# Fitting an antibody Fv to a Vibrio acyl-CoA synthetase

A helical glutamate stands out in this site, a charge set right beside a hydrophobic patch of leucine and methionine, and both antibody chains reach it in the starting model. The target is a Vibrio acyl-CoA synthetase, possibly just one domain. Every structure here, like every gain, loss or tie, is a computational estimate rather than a measurement.

Target: MKKVILLASLVMSASVFASTNTMTSHTSVYTDAYASKQQAYDAAFNLMDEMKAMNSAELKTALPIHENNVITPSVKIEDMSVSIDEFARSPGNIEYKAVLDVGYQYKFRESGNS

Starting Fv: VH: QVQLQESGPGLVKPSETLSLTCTVSGFSFDSYFSHWVRQAPGKGLEWLGVINPNGNTYYNTPFTSRLTISVDTSKNQFSLKLSSVTAADTAVYYCARGYLPTSVHWGQGTLVTVSS VL: EIVLTQSPDFQSVTPKEKVTITCRASQSISKSLHWYQQKPDQSPKLLIKHATKLQSGIPSRFSGSGSGTDFTLTINSLEAEDAATYYCQQSSDLPYTFGQGTKLEIK

Computed backbone of the complex, before any changes:
């Protein structure tokens, strides 16, 4: 005997789920040129201290980030290091420029219309 | 060392476009925030906008439809264009720059008068 | 948009006195508050960055304090050359904003 079973068709609406991705990147920030290595190091470490004082929104504006759907609180610095570029524009005129290498990470959501 | 110099017309007619250029000595645009700030006579400072090191621009809310900030790295210049000007846009215009959102280096400022 | 309200708008002060200028943010900005000095007919000059850090070349009589919403610029033993308008500026959120300014005169 056939039981009349009321099959409630639960129509599961397909929801579009945005995926969250993590980007890890590096950028170089250059100081002005100085006559001495110590001046170049001092300038770079002052800049490093400034970057450590920045919040996630400041970092998002300051760092190269090309995605549109960035999760702002996720933006953070992972590491920083300083190196010195020694160069000359004319014989006997040695100058120094510091390079602050900034490693950073952020999360973003992929857009459905990329 | 580091020098910023504004240049452009000091007088602009109403409804026209105000166009200024800031020339920067000894900087790499890769690393710098480049701002425009203005000050109406006898008034306070008003932040207009910025172009960041990766070329993204951000404008103050009242200016989003009228303001364009751009960079010409080959000339070490960044520029301001403000369309549809009125007398309310009369101000001293400053270019300013720093490695970060703070502005360490400032131009001398240039007065732009909007008048018939 | 974050509104910065400075107090006072104007102050007449005697040399060698201690001067305090306040800046109140409409919401928390942590330490993302910077102070500028503008002398008559001159460009602004950065004094203090990130609430408390003295910019290179600025006299030690200038100091900054605060975090969150309430910030103070202090000038210990005011000099005649300190006659200027002082602005706070926040960089926590776009658009960046300035306070309305505090004018100091020497008397």
């Amino acid at each position: 005997m056939k039981k009349v079973i009321l099959l409630a068709s639960l129509v599961m609406s397909a929801s579009v789920f945005a995926s969250t991705n993590t980007m890890t990147s590096h950028t170089s920030v250059y100081t002005d040129a100085y006559a001495s290595k110590q001046q170049a190091y001092d300038a770079a470490f002052n800049l490093m201290d400034e970057m450590k004082a920045m919040n996630s929104a400041e970092l998002k504006t300051a760092l190269p980030i090309h995605e549109n759907n960035v999760i702002t609180p996720s933006v953070k610095i992972e590491d920083m290091s300083v190196s010195i570029d020694e160069f000359a524009r004319s014989p006997g005129n040695i100058e120094y420029k510091a390079v602050l290498d900034v490693g950073y990470q952020y999360k973003f959501r992929e857009s459905g219309n990329s | 060392q580091v020098q910023l110099q504004e240049s452009g017309p000091g007088l602009v007619k109403p409804s026209e476009t105000l166009s200024l250029t800031c020339t920067v000595s000894g900087f790499s645009f890769d690393s710098y925030f480049s701002h425009w700030v203005r000050q109406a006579p006898g008034k306070g400072l008003e932040w207009l906008g910025v172009i960041n090191p990766n070329g993204n621009t951000y404008y103050n809310t009242p200016f989003t439809s009228r303001l364009t900030i751009s960079v010409d790295t080959s000339k070490n210049q960044f520029s301001l264009k403000l369309s549809s000007v009125t007398a309310a846009d009369t101000a001293v215009y400053y270019c300013a720059r720093g490695y970060l959102p703070t502005s360490v280096h400032w131009g001398q400022g240039t007065l732009v008068t909007v008048s018939s | 948009e974050i509104v910065l309200t400075q107090s006072p708008d104007f102050q007449s002060v005697t040399p060698k006195e201690k001067v305090t200028i306040t800046c109140r943010a409409s919401q928390s900005i942590s330490k993302s508050l910077h102070w500028y000095q503008q002398k008559p007919d001159q460009s602004p000059k950065l004094l203090i960055k990130h609430a408390t850090k003295l910019q290179s070349g600025i006299p030690s009589r200038f100091s900054g304090s605060g975090s969150g919403t309430d910030f103070t610029l202090t000038i210990n033993s005011l000099e005649a050359e300190d006659a200027a308008t002082y602005y706070c500026q926040q960089s926590s959120d776009l658009p960046y904003t300035f306070g309305q300014g505090t004018k100091l005169e020497i008397k």

Numbering runs sequentially along each chain, without an antibody scheme. Binder residues carry VH or VL; unprefixed residues, like that glutamate, Glu50, are the target's. Each round mutates the reference, the best design so far.

## Round 1

In VH p.Pro53Met/VH p.Tyr99Leu/VL p.His50Glu, the outgoing proline has no stable partner, the tyrosine lies against Thr31 and Leu47 and hydrogen-bonds Asp32, and the histidine covers Glu50 and Ala53. Predicted affinity is far lower than the reference's. Methionine reaches Pro64, but leucine keeps only Leu47, and glutamate loses Glu50, plausibly through charge repulsion.

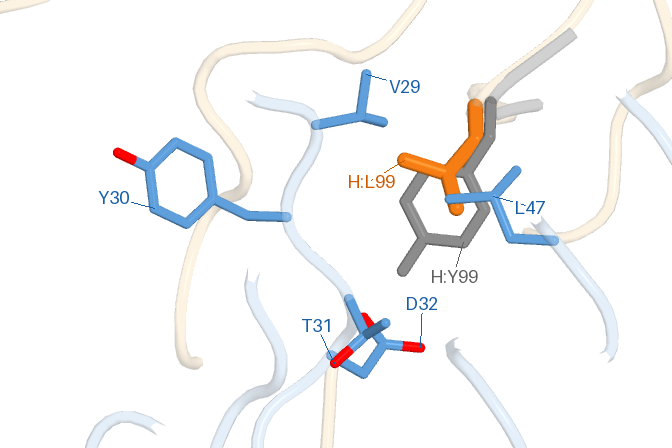
VH p.Tyr99Leu, old side chain gray and new orange, with target residues including Asp32 and Leu47 in blue. These views use one predicted model apiece and draw its polar contacts as dashes; the text counts only contacts that most of the models share.

## Round 2

VH p.Tyr32Asn/VL p.Ser32Thr/VL p.Ser92Thr replaces a tyrosine grazing Asp32 and serines hydrogen-bonded to Glu58 and Asn55, respectively. This binder should bind far less avidly than the reference. It cannot be placed reliably on the target, so the contacts offer no explanation.

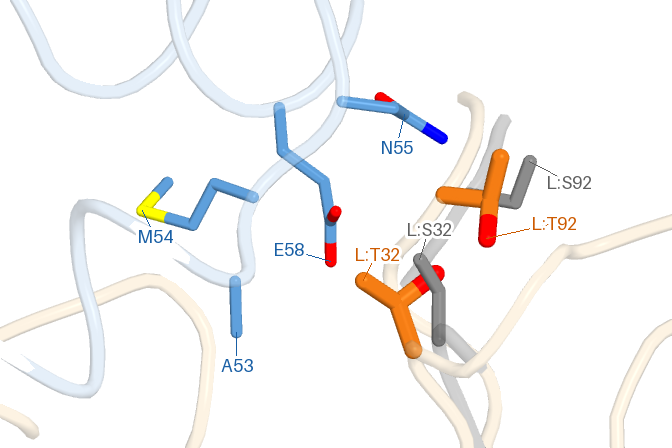
VL p.Ser32Thr/VL p.Ser92Thr laid onto the reference pose near Asn55 and Glu58.

## Round 3

VL p.Ser92Ala/VL p.Leu94Asn changes the serine bonded to Asn55 and a leucine brushing Thr61. The computed effect on binding is unfavorable. Alanine only skims Ala57, asparagine skims Thr61, and VH Ser31 loses its bond to the Tyr30 backbone. The lost hydrogen bonds may contribute.

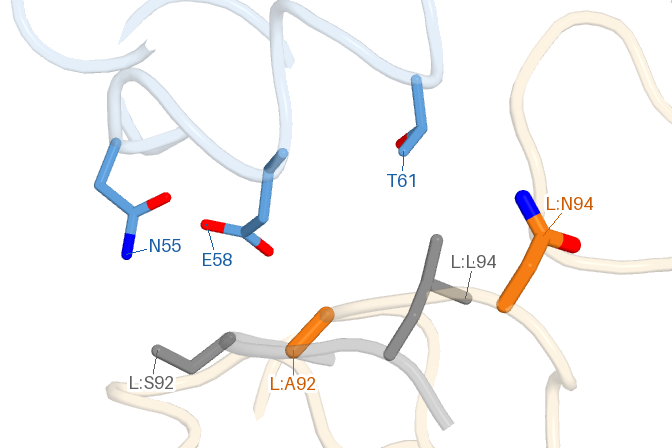
VL p.Ser92Ala/VL p.Leu94Asn with Asn55, Glu58 and Thr61.

## Round 4

In VH p.Ser31Asn/VH p.Thr102Val, the original serine touches Val29 and bonds the Tyr30 backbone, while the threonine bonds Glu50. Next to the reference, the variant is predicted to bind worse. Asparagine preserves serine's contacts and adds packing against Tyr30, whereas valine has no hydroxyl for Glu50, making it the likelier culprit.

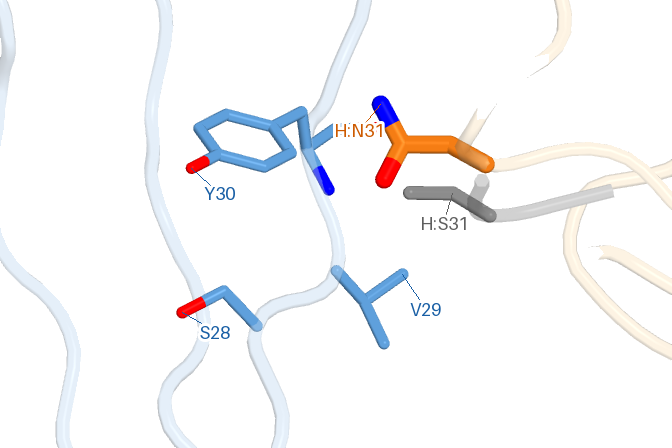
VH p.Ser31Asn beside Val29 and Tyr30.

## Round 5

VH p.Asn54Gly/VH p.Asn56Tyr/VH p.Tyr99Phe alters CDR-H2 asparagines resting on Pro64 and grazing Ile65, plus the tyrosine bonded to Asp32. Modelled affinity is lower. The new tyrosine engages His66, but glycine gives up Pro64, and phenylalanine meets Val29 and Leu47 without bonding Asp32. The losses apparently outweigh the gains.

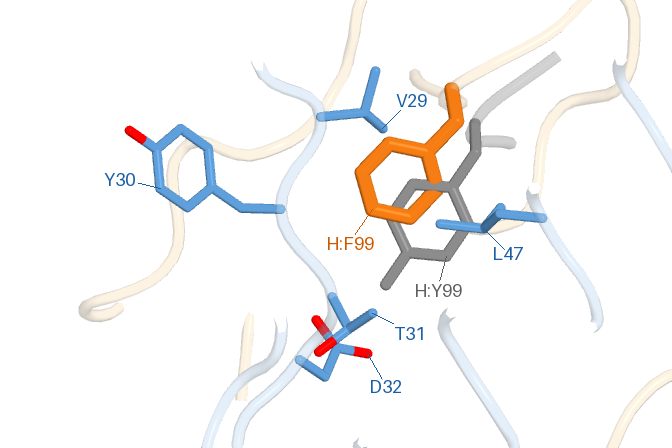
VH p.Tyr99Phe with Val29, Asp32 and Leu47.

## Round 6

VH p.Phe33Leu/VL p.Ser92Ala replaces a ring lying on Thr61 and Ala62, and the serine bonded to Asn55. The variant is expected to bind about as avidly as the reference, which stays. Leucine covers the same residues, and alanine bonds Asn55 through its own backbone, suggesting that neither ring nor hydroxyl is essential.

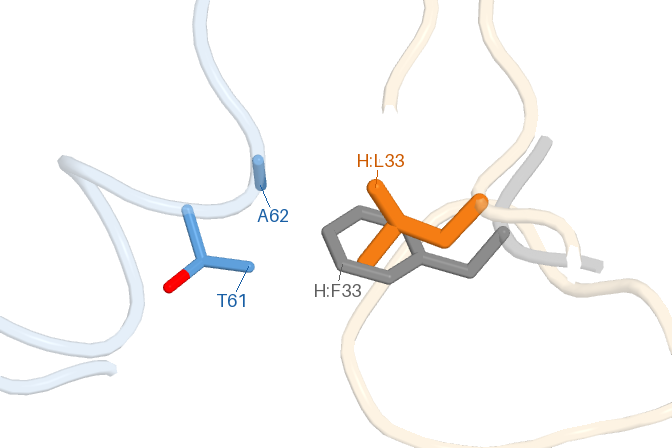
VH p.Phe33Leu against Thr61 and Ala62.

## Round 7

VH p.Phe33Tyr/VH p.Pro53Asn changes that same ring over Thr61 and Ala62, along with the unengaged proline. The prediction for binding is unfavorable. Tyrosine bonds the backbone of both residues but packs only against Ala62, and asparagine finds no partner. Desolvating the hydroxyl, or losing proline's rigidity, may cost more than those bonds return.

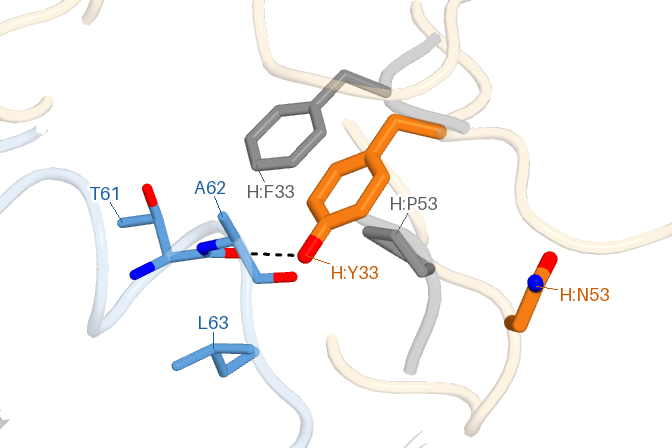
VH p.Phe33Tyr/VH p.Pro53Asn near Thr61, Ala62 and Leu63.

## Round 8

In VH p.Pro101Met/VL p.His50Arg/VL p.Lys53Tyr, the proline starts on Met54, the histidine on Glu50 and Ala53, and the lysine bonded to the Asp49 backbone. The variant is predicted to bind about equally well and is not kept. Methionine reaches Thr61 and Ala62, arginine forms a salt bridge with Glu50, and tyrosine disengages. Gains and losses seem to cancel.

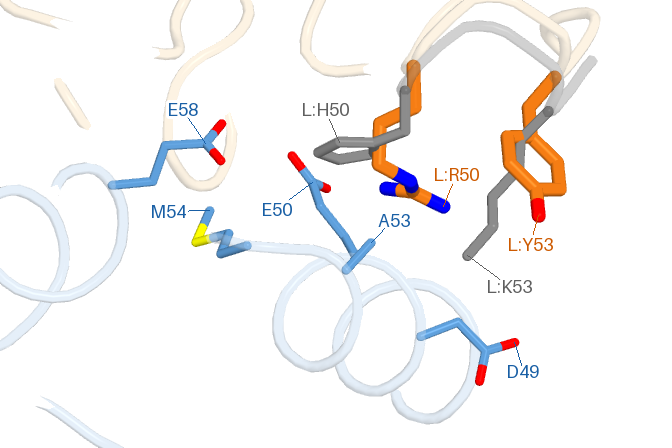
VL p.His50Arg/VL p.Lys53Tyr with Asp49, Glu50 and Ala53.

## Round 9

VH p.Tyr32Asp/VH p.Pro53Ser/VL p.His34Pro replaces a tyrosine just touching Asp32 and two residues without lasting target contacts. Computed affinity is far lower, and no dependable pose emerges. Aspartate might repel Asp32, or proline might distort the VL backbone, but both ideas are conjecture.

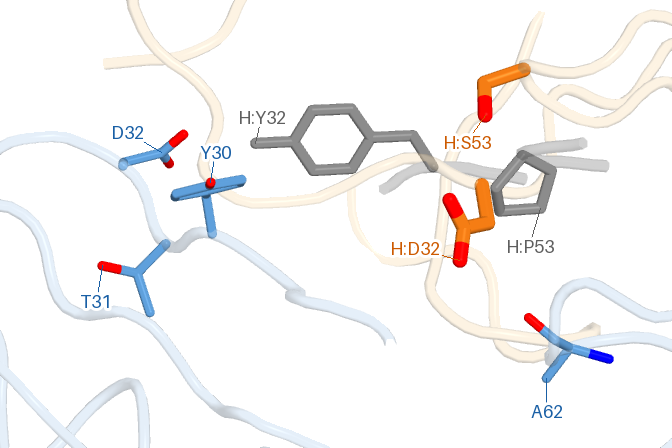
VH p.Tyr32Asp/VH p.Pro53Ser laid onto the reference pose near Asp32 and Ala62.

## Round 10

VH p.Tyr99Phe/VL p.Ser92Leu exchanges the residues bonded to Asp32 and Asn55, respectively. We expect less avid binding than the reference's. Phenylalanine spreads across Val29, Leu47, Glu50, Met51 and Met54, while VH Leu100 loses Met51, so these neighbors may compete for one patch. The new leucine merely grazes Asn55 and Ala57.

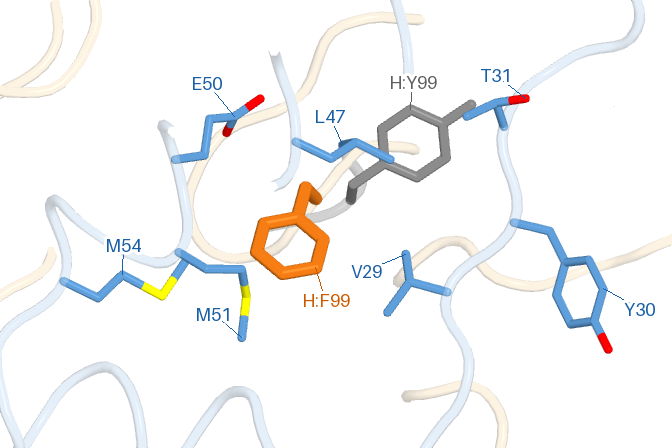
VH p.Tyr99Phe among Val29, Leu47, Met51 and Met54.

## Round 11

In VH p.Ser31Asn/VH p.Tyr99Val/VL p.Ser91His, the VH serine starts on Val29 and Tyr30, the tyrosine on Thr31, Asp32 and Leu47, and the VL serine bonded to Glu58. The computed effect is favorable, and all three mutations enter the reference.

Asparagine bonds and packs against Tyr30, valine meets Val29 and Leu47, and histidine keeps the Glu58 bond. Nearby, VH Pro101 moves from Met54 to Thr61 and Ala62, and VH Ser103 bonds Glu50. Compact, branched valine may let CDR-H3 settle in a way leucine and phenylalanine do not, though its contribution is not isolated.

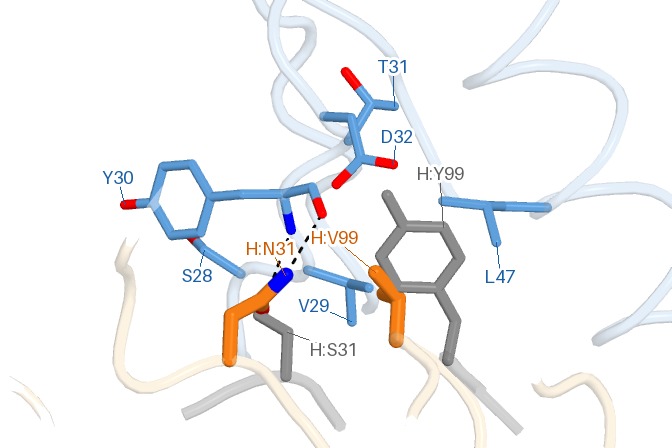
VH p.Ser31Asn/VH p.Tyr99Val with Val29, Tyr30, Asp32 and Leu47.

## Round 12

VH p.Phe29Leu/VL p.Ser32Tyr/VL p.Lys53Asp acts on the new reference, where the phenylalanine rests on Tyr30, the serine bonds Asn55 and Glu58, and the lysine brushes Asp49 and Ala53. The variant is predicted to bind far worse. Its placement is uncertain, so crowding by tyrosine and repulsion from Asp49 remain guesses.

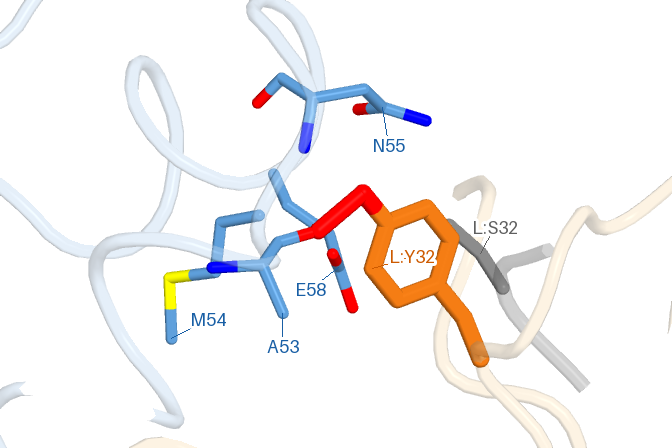
VL p.Ser32Tyr near Asn55 and Glu58.

## Round 13

VH p.Ser103Asn/VL p.Ser32Tyr replaces one serine bonded to Glu50 and another bonded to Asn55 and Glu58. Predicted affinity is much lower. Asparagine lets go of Glu50, while tyrosine lies along Ala53, Met54 and Asn55, bonding backbone but abandoning Glu58. That extra surface seems a poor substitute for a small donor facing the carboxylate.

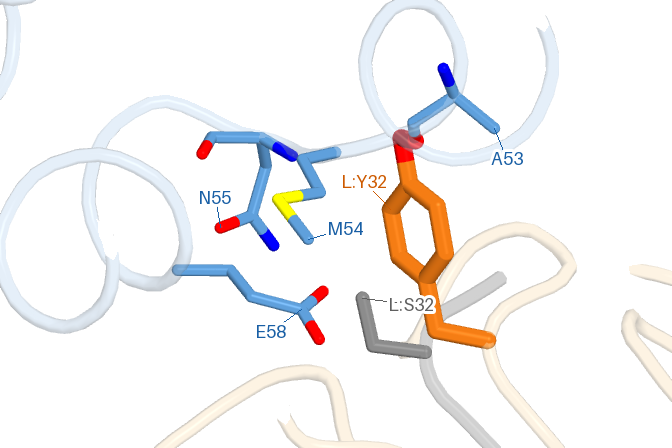
VL p.Ser32Tyr with Ala53, Met54, Asn55 and Glu58.

## Round 14

VH p.Tyr32Met/VH p.Ser103Lys removes a tyrosine that now bonds Asp32 and the serine bonded to Glu50. This binder should bind far less avidly than the reference. Methionine makes no lasting contact, and lysine lies against Leu47 without pairing with Glu50. Losing the Asp32 bond and bringing charge to a hydrophobic patch could both hurt.

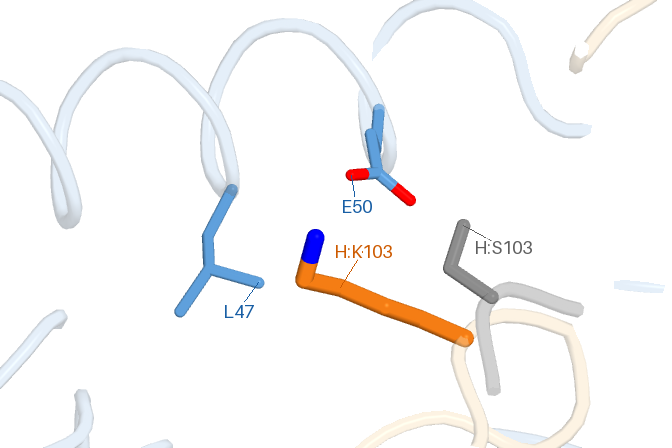
VH p.Ser103Lys beside Leu47 and Glu50.

## Round 15

VH p.Phe29Trp/VH p.Pro101Ser changes the ring on Tyr30 and the proline on Thr61 and Ala62. The modelled effect on binding is strongly unfavorable. Neither replacement holds a contact, VH Val99 loses Val29, and VH Leu100 loses Leu47 and Glu50. Loosened packing across CDR-H3 is a likely cause.

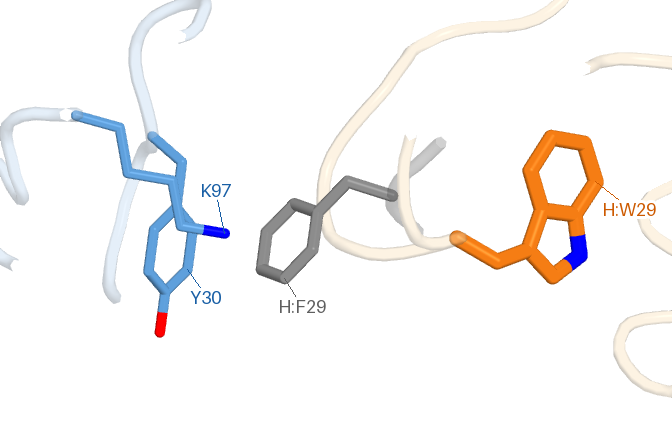
VH p.Phe29Trp with Tyr30 and Lys97.

## Round 16

VH p.Asn31Thr/VH p.Ser103Asn swaps the residues bonded to the Tyr30 backbone and Glu50, respectively. Next to the reference, the variant is predicted to bind worse. This time the new asparagine keeps Glu50, but threonine scarcely reaches Tyr30, which points to a weakened hold on that strand.

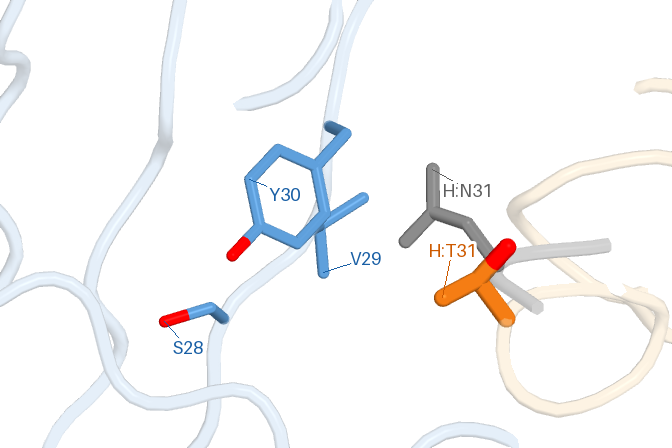
VH p.Asn31Thr beside Val29 and Tyr30.

## Round 17

In VH p.Phe27Glu/VH p.Asn31Leu/VL p.Ile29Leu, the phenylalanine starts against Arg89, the asparagine bonded to Tyr30, and the isoleucine grazing Asn55. Computed affinity is far lower. Glutamate brushes Asp32 instead of pairing with Arg89, and neither leucine engages. Losing the ring's packing and the backbone bond probably contributes.

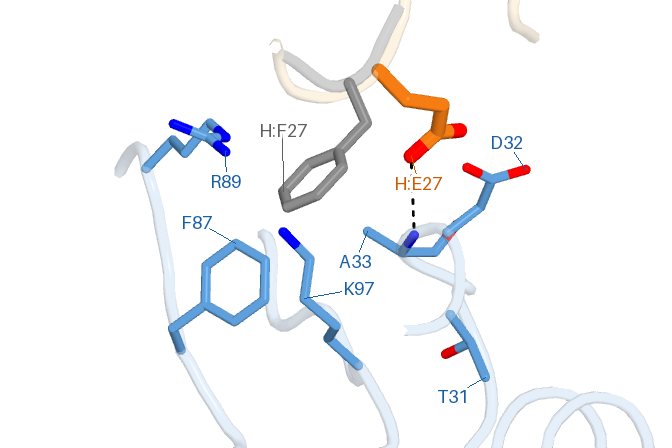
VH p.Phe27Glu with Asp32, Phe87 and Arg89.

## Round 18

VH p.Pro101Leu/VH p.Ser103Met replaces the proline on Thr61 and Ala62 and the serine bonded to Glu50. The variant is expected to bind more avidly and becomes the reference. Leucine spans Met54, Glu58 and Ala62, while CDR-H2 gains contacts with Thr61, Pro64 and Ile65. Methionine finds no stable partner, and Glu50 loses both the serine's bond and its salt bridge to VL Lys49. Fuller packing by leucine is the plausible gain, although neither mutation is tested alone.

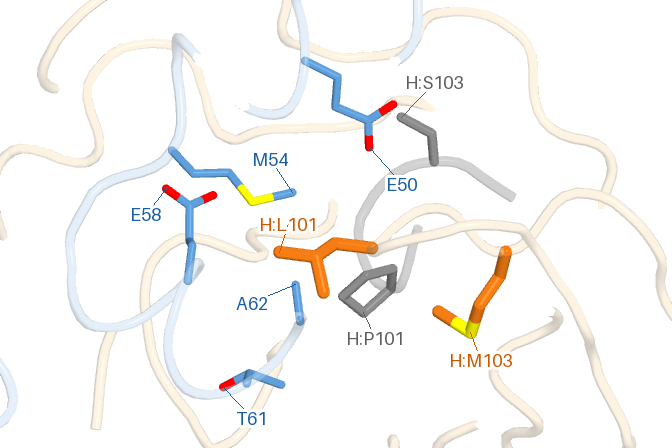
VH p.Pro101Leu/VH p.Ser103Met with Glu50, Met54, Glu58 and Ala62.

## What this target wants

The best design combines rounds 11 and 18 as VH p.Ser31Asn/VH p.Tyr99Val/VH p.Pro101Leu/VH p.Ser103Met/VL p.Ser91His. It is predicted to bind far better than the start, with a confidently modelled interface.

Final Fv: VH: QVQLQESGPGLVKPSETLSLTCTVSGFSFDNYFSHWVRQAPGKGLEWLGVINPNGNTYYNTPFTSRLTISVDTSKNQFSLKLSSVTAADTAVYYCARGVLLTMVHWGQGTLVTVSS VL: EIVLTQSPDFQSVTPKEKVTITCRASQSISKSLHWYQQKPDQSPKLLIKHATKLQSGIPSRFSGSGSGTDFTLTINSLEAEDAATYYCQQHSDLPYTFGQGTKLEIK

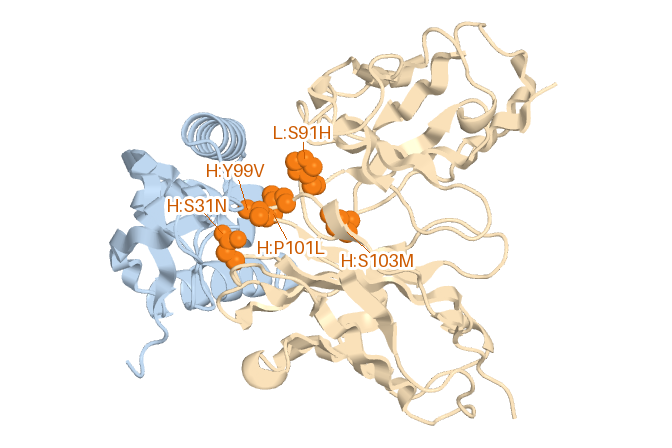
The final complex, target pale blue and binder pale orange, with side chains that differ from the start as orange spheres.

The predictions favor an aliphatic CDR-H3 at the center: VH Val99 on Leu47, VH Leu100 across Val29, Leu47, Glu50, Met51 and Met54, and VH Leu101 reaching from Met54 to Ala62. Beside it, VH position 33 appears to accept phenylalanine or leucine, while VH Phe27 and VH Phe29 lie against Arg89 and Lys97.

Around that core, they favor neutral hydrogen-bonding side chains: VH Asn31 for the Tyr30 backbone, VH Tyr32 for Asp32, CDR-H2 asparagines for the Thr61 and Ile65 backbone, VL His50 for Glu50, VL Ser32 and VL His91 for Glu58, and VL Ser92 for Asn55.

Because mutations always come in groups, the cautions are inferences. The predictions argue against acidic residues near Asp32, Asp49 or Glu50, bulk at VL position 32, and giving up VH Tyr32 or the bond to Tyr30. Nor does adding positive charge near Glu50 bring an evident reward; close hydrophobic fit with well-placed hydrogen bonds is what they prefer.